Mutating a helical minibinder against a Pseudomonas integrase

The starting design was an 83-residue minibinder with three helices, set against an integrase protein from Pseudomonas, possibly a single domain of it.

Target sequence: MTRPFIPFPIFPPYVYWRPNQLRSFPTNLAVADRLAQIDPAAHPFINLWYVDRYVNWIAHNWGAENPHRQYHSCIMGLEKMLNWSFAHGLSLVDWRRKDFENYAEFVLNPPKAWTV

Starting design: MDKKTIKKINKILALFYLINDIFDLLPKYNLSKKEKGDILKFLKKEMKKSKNKGKLDSWDDMIEAVKIVKKALIKEVKKRKKK

Backbone model:
């Protein structure tokens, strides 16, 4: 199979995001359908749950006046990481130092499809 | 899911949060593509300085490496503002 992986939006806009609820996991069926198509070795549903749980945890530290900006800054990076992990069939539990180094090199010069 | 796995995942996500803080906020510091590449080379060098020898997946060492790089970047940005 030679079809390139196309990154996709996973997290909803801040106004629809609800901490500690499955609704932050897809606000629409398109995301769920896309997750179901990902290589099962990447554990897409549980890893999304891990990341959402982490975002909920750090959100308690966003006592700043602009949580919308904090959320979008956070999601911009973590969503890119999730898409990269999915594209490589890689679960978070299986990450190694080499995987992080490869990701860091990728972020420096990403393909055009990943820059928007 | 055991507590050990959750702790590992939380450390990995904290590392990604730290690296995103560096690379997604770099426009505030007007760093060139070459300078961003130099930061990556520095990060790789610091990650090779594992203080927990024999532990291939010591995420604490990797987190420390990223913190060292972030501190150096902030110091360099402050020097540029004085010019």
């Amino acid at each position: 199979m030679t079809r390139p992986f196309i990154p996709f939006p996973i997290f909803p806009p801040y106004v629809y995001w609800r901490p500690n609820q499955l609704r932050s996991f897809p606000t629409n069926l398109a995301v769920a359908d896309r997750l179901a198509q990902i290589d099962p070795a990447a554990h897409p549903f549980i890893n999304l749950w891990y990341v959402d749980r982490y975002v909920n945890w750090i959100a308690h530290n966003w006592g700043a006046e602009n949580p919308h900006r904090q959320y979008h800054s956070c999601i911009m990076g973590l969503e890119k990481m999730l898409n990269w992990s999915f594209a490589h069939g890689l679960s978070l539990v299986d990450w190694r130092r080499k995987d992080f180094e490869n990701y860091a090199e990728f972020v420096l010069n990403p393909p055009k499809a990943w820059t928007v | 899911m055991d507590k050990k796995t959750i702790k590992k995942i939380n450390k990995i996500l904290a590392l990604f949060y730290l690296i995103n803080d560096i690379f997604d906020l770099l426009p505030k510091y007007n760093l060139s593509k070459k300078e961003k590449g130099d930061i990556l080379k520095f990060l790789k060098k610091e990650m090779k300085k594992s203080k927990n020898k024999g532990k291939l997946d010591s995420w604490d060492d990797m987190i420390e490496a990223v913190k060292i790089v972030k501190k150096a970047l902030i110091k360099e940005v402050k020097k540029r503002k004085k010019k």

The binder's first helix lay along a largely hydrophobic stretch of the target that included Y50, Y54, M81, W95 and F100. Its second helix covered the target's F100 to L108, and its third met W95 to R97. All structures and binding effects described here came from computational prediction, and none was measured in a laboratory.

The first mutant changed K to F at position 36 and K to L at position 48. These lysines of the binder's second helix had grazed the target's L108 and R97, respectively. After these mutations, predicted affinity fell below that of the starting design. No reliable pose emerged, leaving the cause unclear.

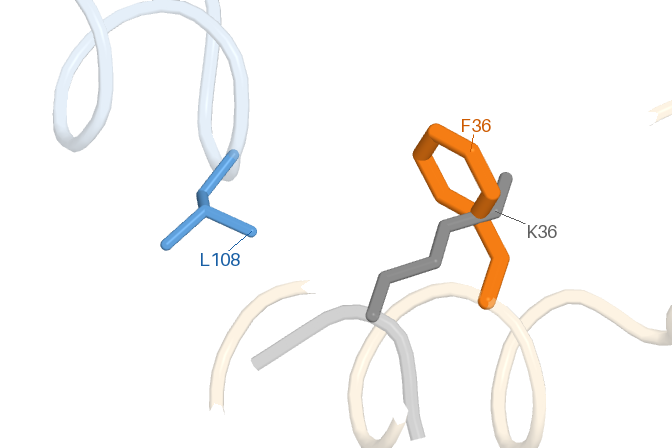
K to F at position 36 near the target's L108, with the old side chain gray, the new one orange and target residues blue. The close-ups each come from a single predicted structure, whose polar contacts are dashed; the text follows the consensus of the predictions, so the two can differ.

The next mutant changed L to Q at position 40, which had rested on the target's A104, E105 and L108, and D to F at loop position 57, which had brushed R97. In this binder, the pair reduced predicted binding. Its placement was uncertain. Glutamine may have suited the nonpolar patch poorly, though either mutation could have been responsible.

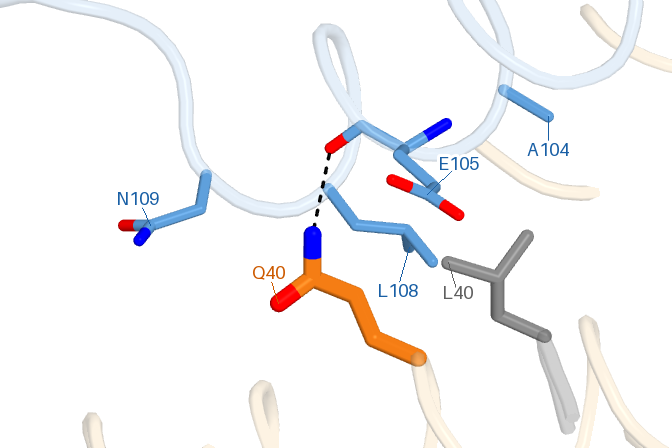
L to Q at position 40, with the target's A104, E105, L108 and N109.

Y to I at position 17 came with A to G at position 65. The binder's Y17 had touched the target's I58 and C74, while A65, in the third helix, had no lasting contact. Together they improved predicted affinity, and this became the best design so far. I17 settled against the target's Y54 and L78, and G65 remained out of contact. The smaller side chain may have fitted better, but its effect was not isolated.

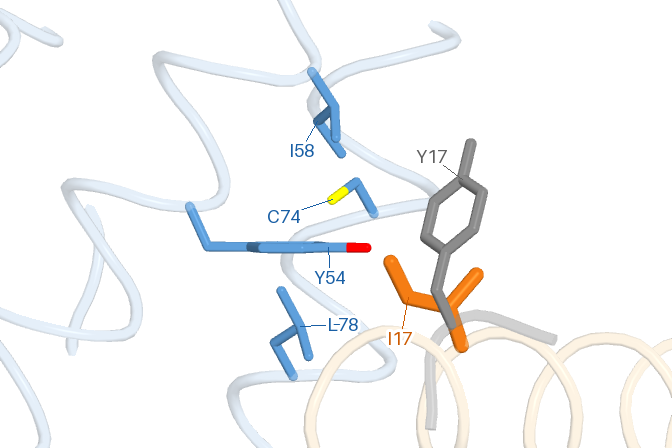
Y to I at position 17, with the target's Y54, I58, C74 and L78.

N to F at position 10 and D to F at position 24 were evaluated together. These first-helix residues had leaned on the target's Y54 and skimmed S73, respectively. The mutant was predicted to bind more weakly than the best design so far. F10 reached the target's R53, Y54 and W57, and F24 reached M76, so the added contacts did not explain the loss.

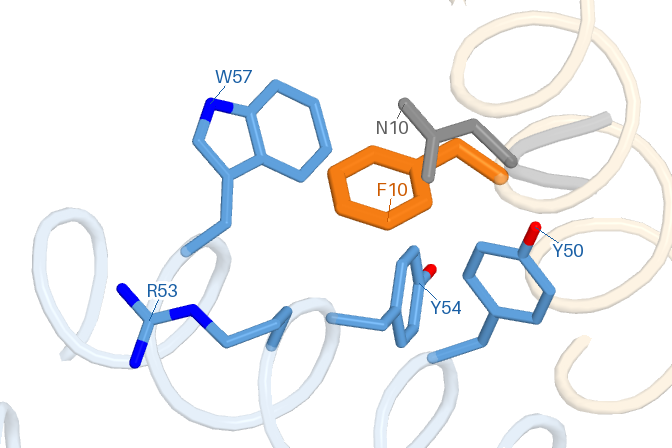
N to F at position 10, with the target's Y50, R53, Y54 and W57.

L to F at position 26 replaced a first-helix leucine that only grazed the target's L108. After this mutation, the binder showed a loss in predicted affinity. The ring packed against L108, but the closer contact brought no benefit, for no evident reason.

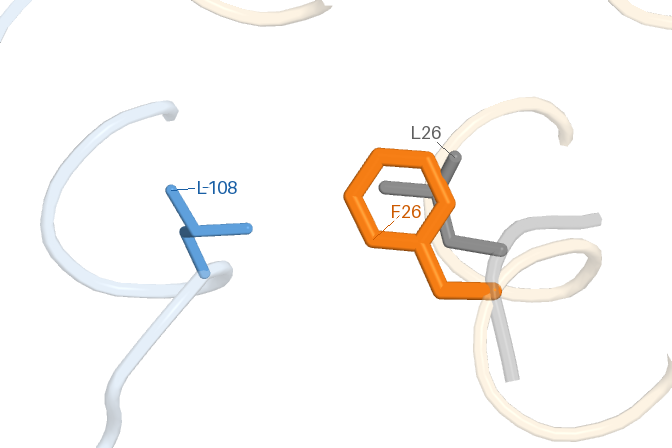
L to F at position 26, with the target's L108.

L to F at position 40 was paired with M to L at position 47. The binder's L40 had covered the target's A104, E105 and L108, and M47 had lain against F100 and E101. In this binder, the mutations sharply reduced predicted binding. No dependable pose was found. Both residues stayed hydrophobic, suggesting that shape mattered at one or both sites.

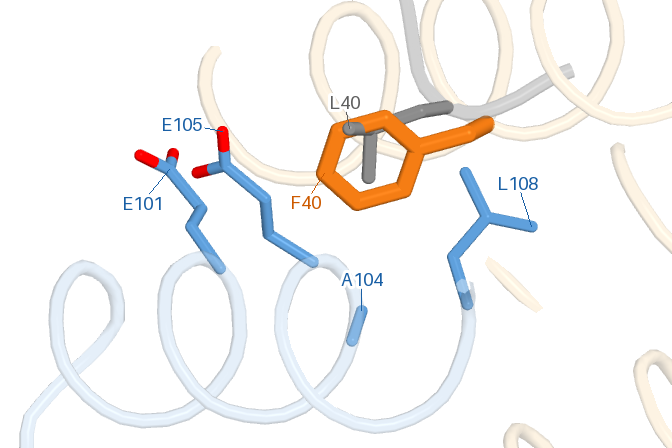
L to F at position 40, with the target's E101, A104, E105 and L108.

Next came K to M at position 44, which had rested against the target's E101, and L to S at loop position 56, which had brushed R97. These weakened predicted affinity. Both new residues kept those contacts, but the binder's I12 lost the target's L92, and its M47 lost E101. Removing a positive charge beside the target's glutamates may have contributed.

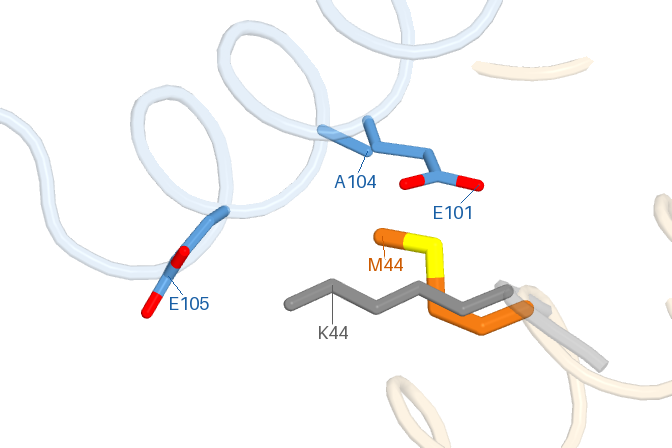
K to M at position 44, with the target's E101, A104 and E105.

Another mutant combined N to Q at position 10, which had touched the target's Y54, with L to K at position 40, on the patch of A104, E105 and L108. It was predicted to bind far more weakly than the best design so far and could not be placed reliably. Every replacement of the binder's L40 had accompanied a loss, suggesting that leucine fitted well, although none was tested alone.

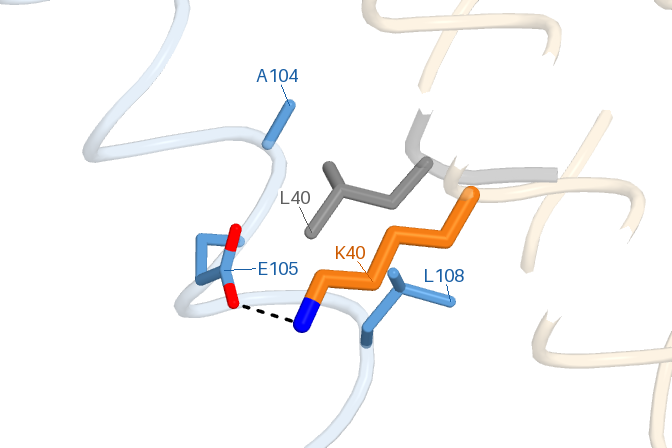
L to K at position 40, with the target's A104, E105 and L108.

F to I at position 16 altered a first-helix residue nestled among the target's M81, W95, F100 and Y103. After this mutation, predicted affinity rose, making it the best design so far. I16 kept the same partners, while the binder's W59 lost the target's W95. In this pose, the smaller hydrophobic side chain may have fitted the pocket more easily.

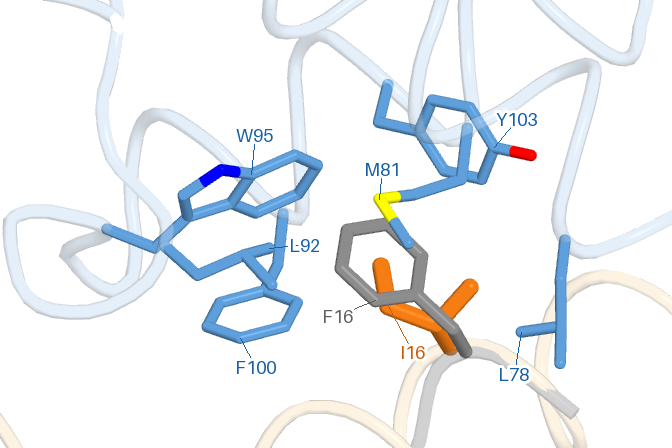
F to I at position 16, with the target's M81, W95, F100 and Y103.

I to D at position 9 came with I to L at position 12. In the first helix, I9 had packed against the target's Y50, L92 and V93, and I12 against L92 and F100. The pair greatly reduced predicted binding. The binder shifted, with D9 hydrogen bonding to the target's Y50 and L12 taking over I9's former partners. The binder's K8 lost its hydrogen bond to the target's V93 backbone. A charge was probably unwelcome on that nonpolar patch.

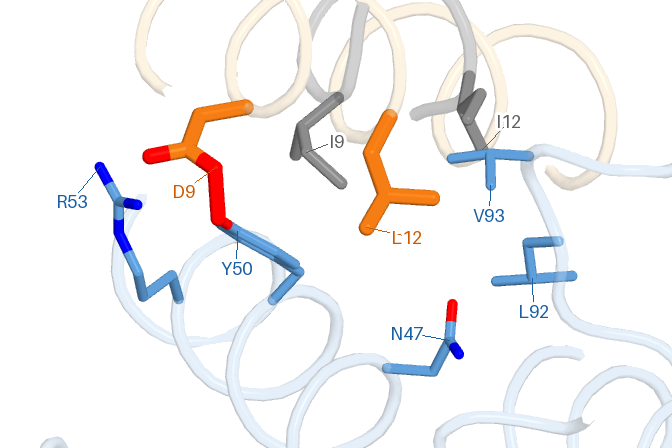
I to D at position 9 and I to L at position 12, old binder overlaid on the new pose, with the target's Y50, L92 and V93.

M to T at position 62 shortened a third-helix side chain that had lain against the target's R97. This weakened predicted affinity. T62 hydrogen bonded to R97, and the binder's W59 gained the target's R96, but these apparently did not replace the packing of the longer methionine.

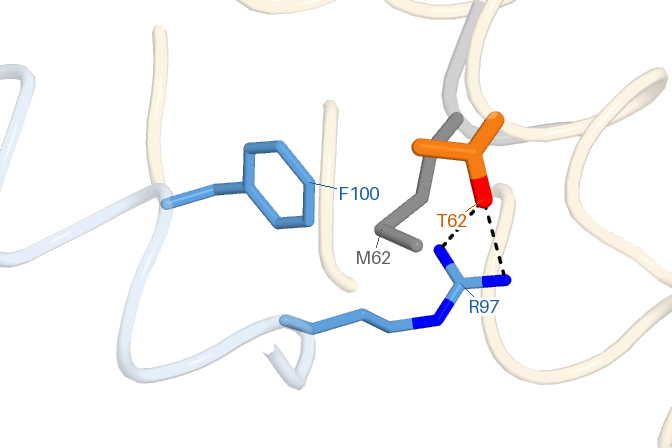
M to T at position 62, with the target's R97 and F100.

I to M at position 12 and A to S at position 14 were evaluated next. The binder's I12 had contacted the target's L92 and F100, and A14 had skimmed Y54. The mutant was predicted to bind about as strongly as the best design so far and was not kept. M12 added the target's W95, and S14 still skimmed Y54. Gains and losses elsewhere may have offset each other.

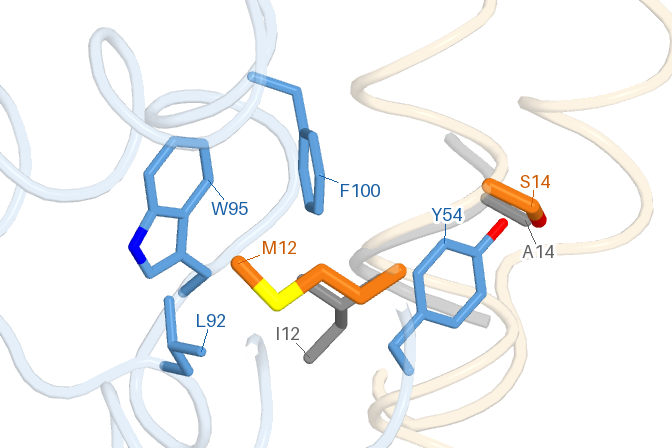
I to M at position 12 and A to S at position 14, with the target's Y54, L92, W95 and F100.

L to Q at position 56 changed a loop residue whose backbone now hydrogen bonded to the target's R97. Afterward, predicted affinity was roughly level with the best design so far, which stayed in place. Q56 made no lasting contact, and the binder's K44 lost a salt bridge to the target's E105, while its M62 gained F100. Neither lost bond seemed essential.

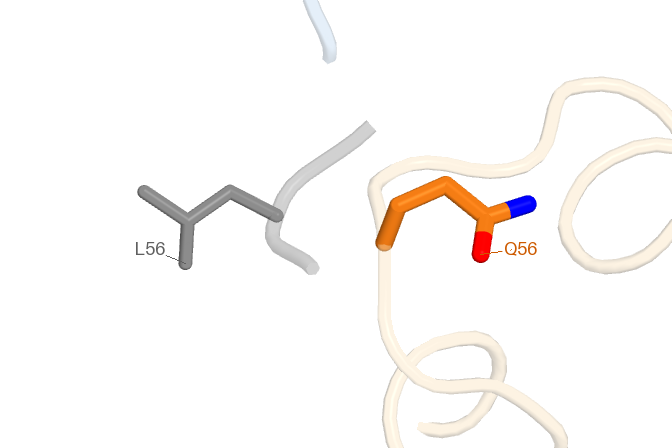
L to Q at position 56, with the old binder overlaid on the new pose.

I to E at position 9 was paired with I to V at position 12, replacing the isoleucines that had covered the target's Y50, L92, V93 and F100. In this binder, predicted binding dropped steeply. The pose moved, E9 formed a salt bridge with the target's R53, and V12 took I9's former place. As with aspartate, a new polar bond apparently could not make up for disturbed hydrophobic packing, though position 12 had again changed too.

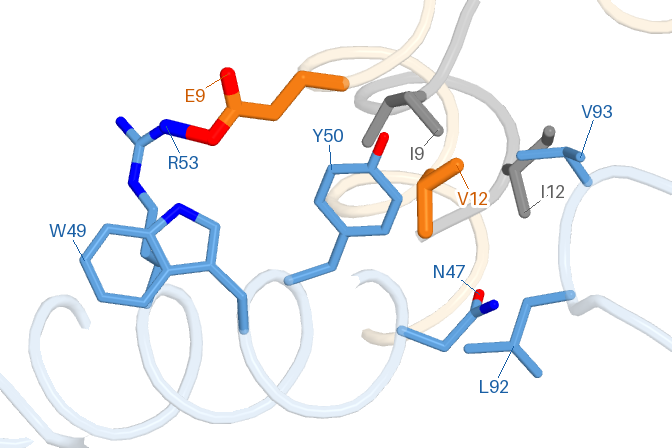
I to E at position 9 and I to V at position 12, old binder overlaid on the new pose, with the target's Y50, R53, L92 and V93.

K to E at position 44 reversed the charge of a residue that had touched the target's E101 and formed a salt bridge with E105. This greatly weakened predicted affinity. No trustworthy pose remained. Repulsion from those glutamates was the likely cause, which would also explain the milder loss in the mutant with neutral methionine.

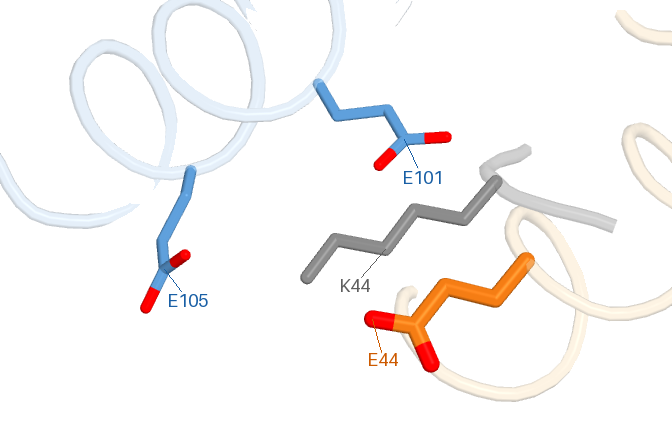
K to E at position 44, overlaid on the earlier design's pose, with the target's E101 and E105.

L to E at position 13 was evaluated with I to F at position 16. The binder's L13 had packed on the target's V51 and Y54, and I16 among M81, W95, F100 and Y103. This mutant was predicted to bind more strongly and became the best design so far. The pose shifted: E13 rested on the target's Y54, and F16 lay against Y54, C74, G77, L78 and M81. The binder's I9 left the target's L92 and gained R53. Since phenylalanine had earlier fared worse than isoleucine, glutamate plausibly encouraged the move, giving the ring a different pocket.

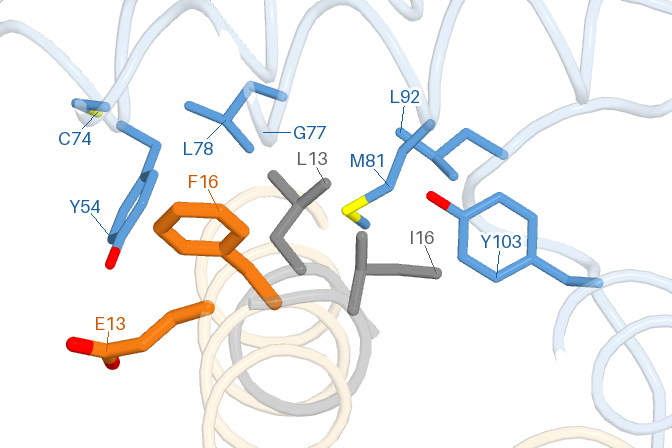
L to E at position 13 and I to F at position 16, with the target's Y54, C74, G77, L78 and M81.

E to F at position 13, which had touched the target's Y54, came with A to R at position 72, a third-helix site without steady target contact. After these mutations, predicted affinity fell sharply. F13 spread across the target's Y50, V51, Y54, M81 and L92, while R72 made no lasting contact. The binder shifted and regained contacts from its earlier pose, suggesting that a hydrophobic residue at position 13 drew it back.

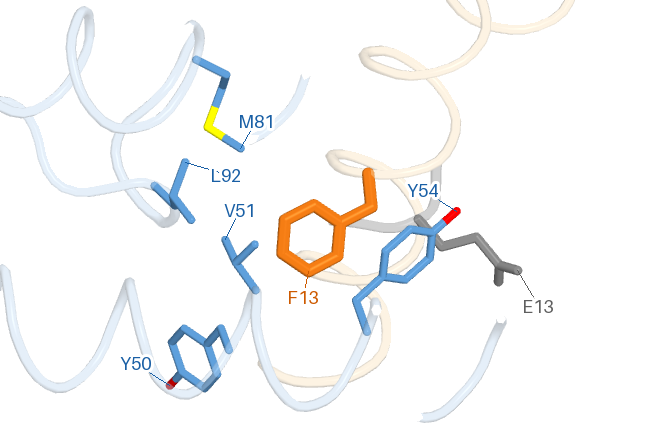
E to F at position 13, with the target's Y50, V51, Y54, M81 and L92.

N to F at position 10 was then tried alone, at a site that now only grazed the target's W57. It greatly reduced predicted binding. No reliable pose was obtained, so the reason was unclear, but this time the loss belonged to the phenylalanine alone.

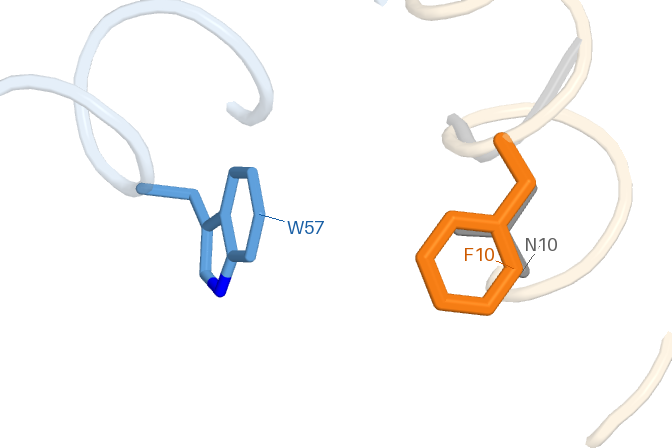
N to F at position 10, with the target's W57.

I to E at position 17 replaced a residue that no longer had a steady target contact. This left predicted affinity about as it was, and the mutation was not kept. E17 just brushed the target's Y54, so the position was probably exposed enough in this pose to tolerate a charge.

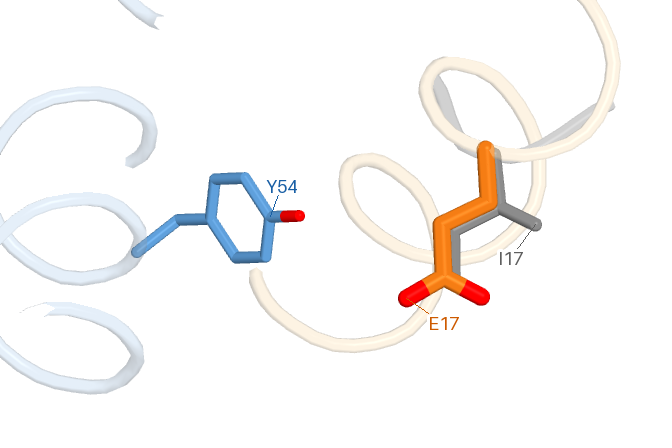
I to E at position 17, with the target's Y54.

The best design overall carried L to E at position 13, Y to I at position 17 and A to G at position 65, with F16 restored. It was predicted to bind far better than the starting design, with a confidently modelled interface.

Final design: MDKKTIKKINKIEALFILINDIFDLLPKYNLSKKEKGDILKFLKKEMKKSKNKGKLDSWDDMIEGVKIVKKALIKEVKKRKKK

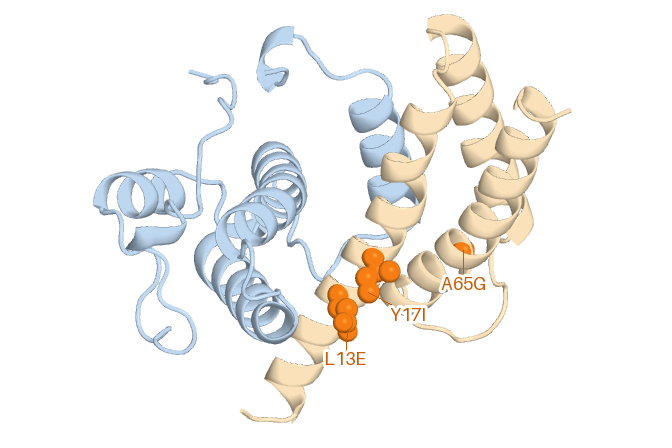
The whole final complex, with the target pale blue, the binder pale orange and side chains that differ from the start as orange spheres.

The predictions favored a hydrophobic face on the binder's first helix. I9 and I12 covered the target's surface around Y50 and Y54, F16 filled the pocket by L78 and M81, and L15, I19 and F23 continued toward W95, Y103 and L108. Glutamate was preferred at binder position 13 alongside F16, while position 17 was tolerant in the final pose.

In the second and third helices, the predictions favored leucine at binder position 40 against the target's A104 and L108, lysine at 44 near E105, and methionines at 47 and 62 against R97 and F100. They argued against acidic residues at binder positions 9 and 44, a short polar residue at 62, and phenylalanine at 10, 13 or 26, although the evidence at 9 and 13 came from paired mutations.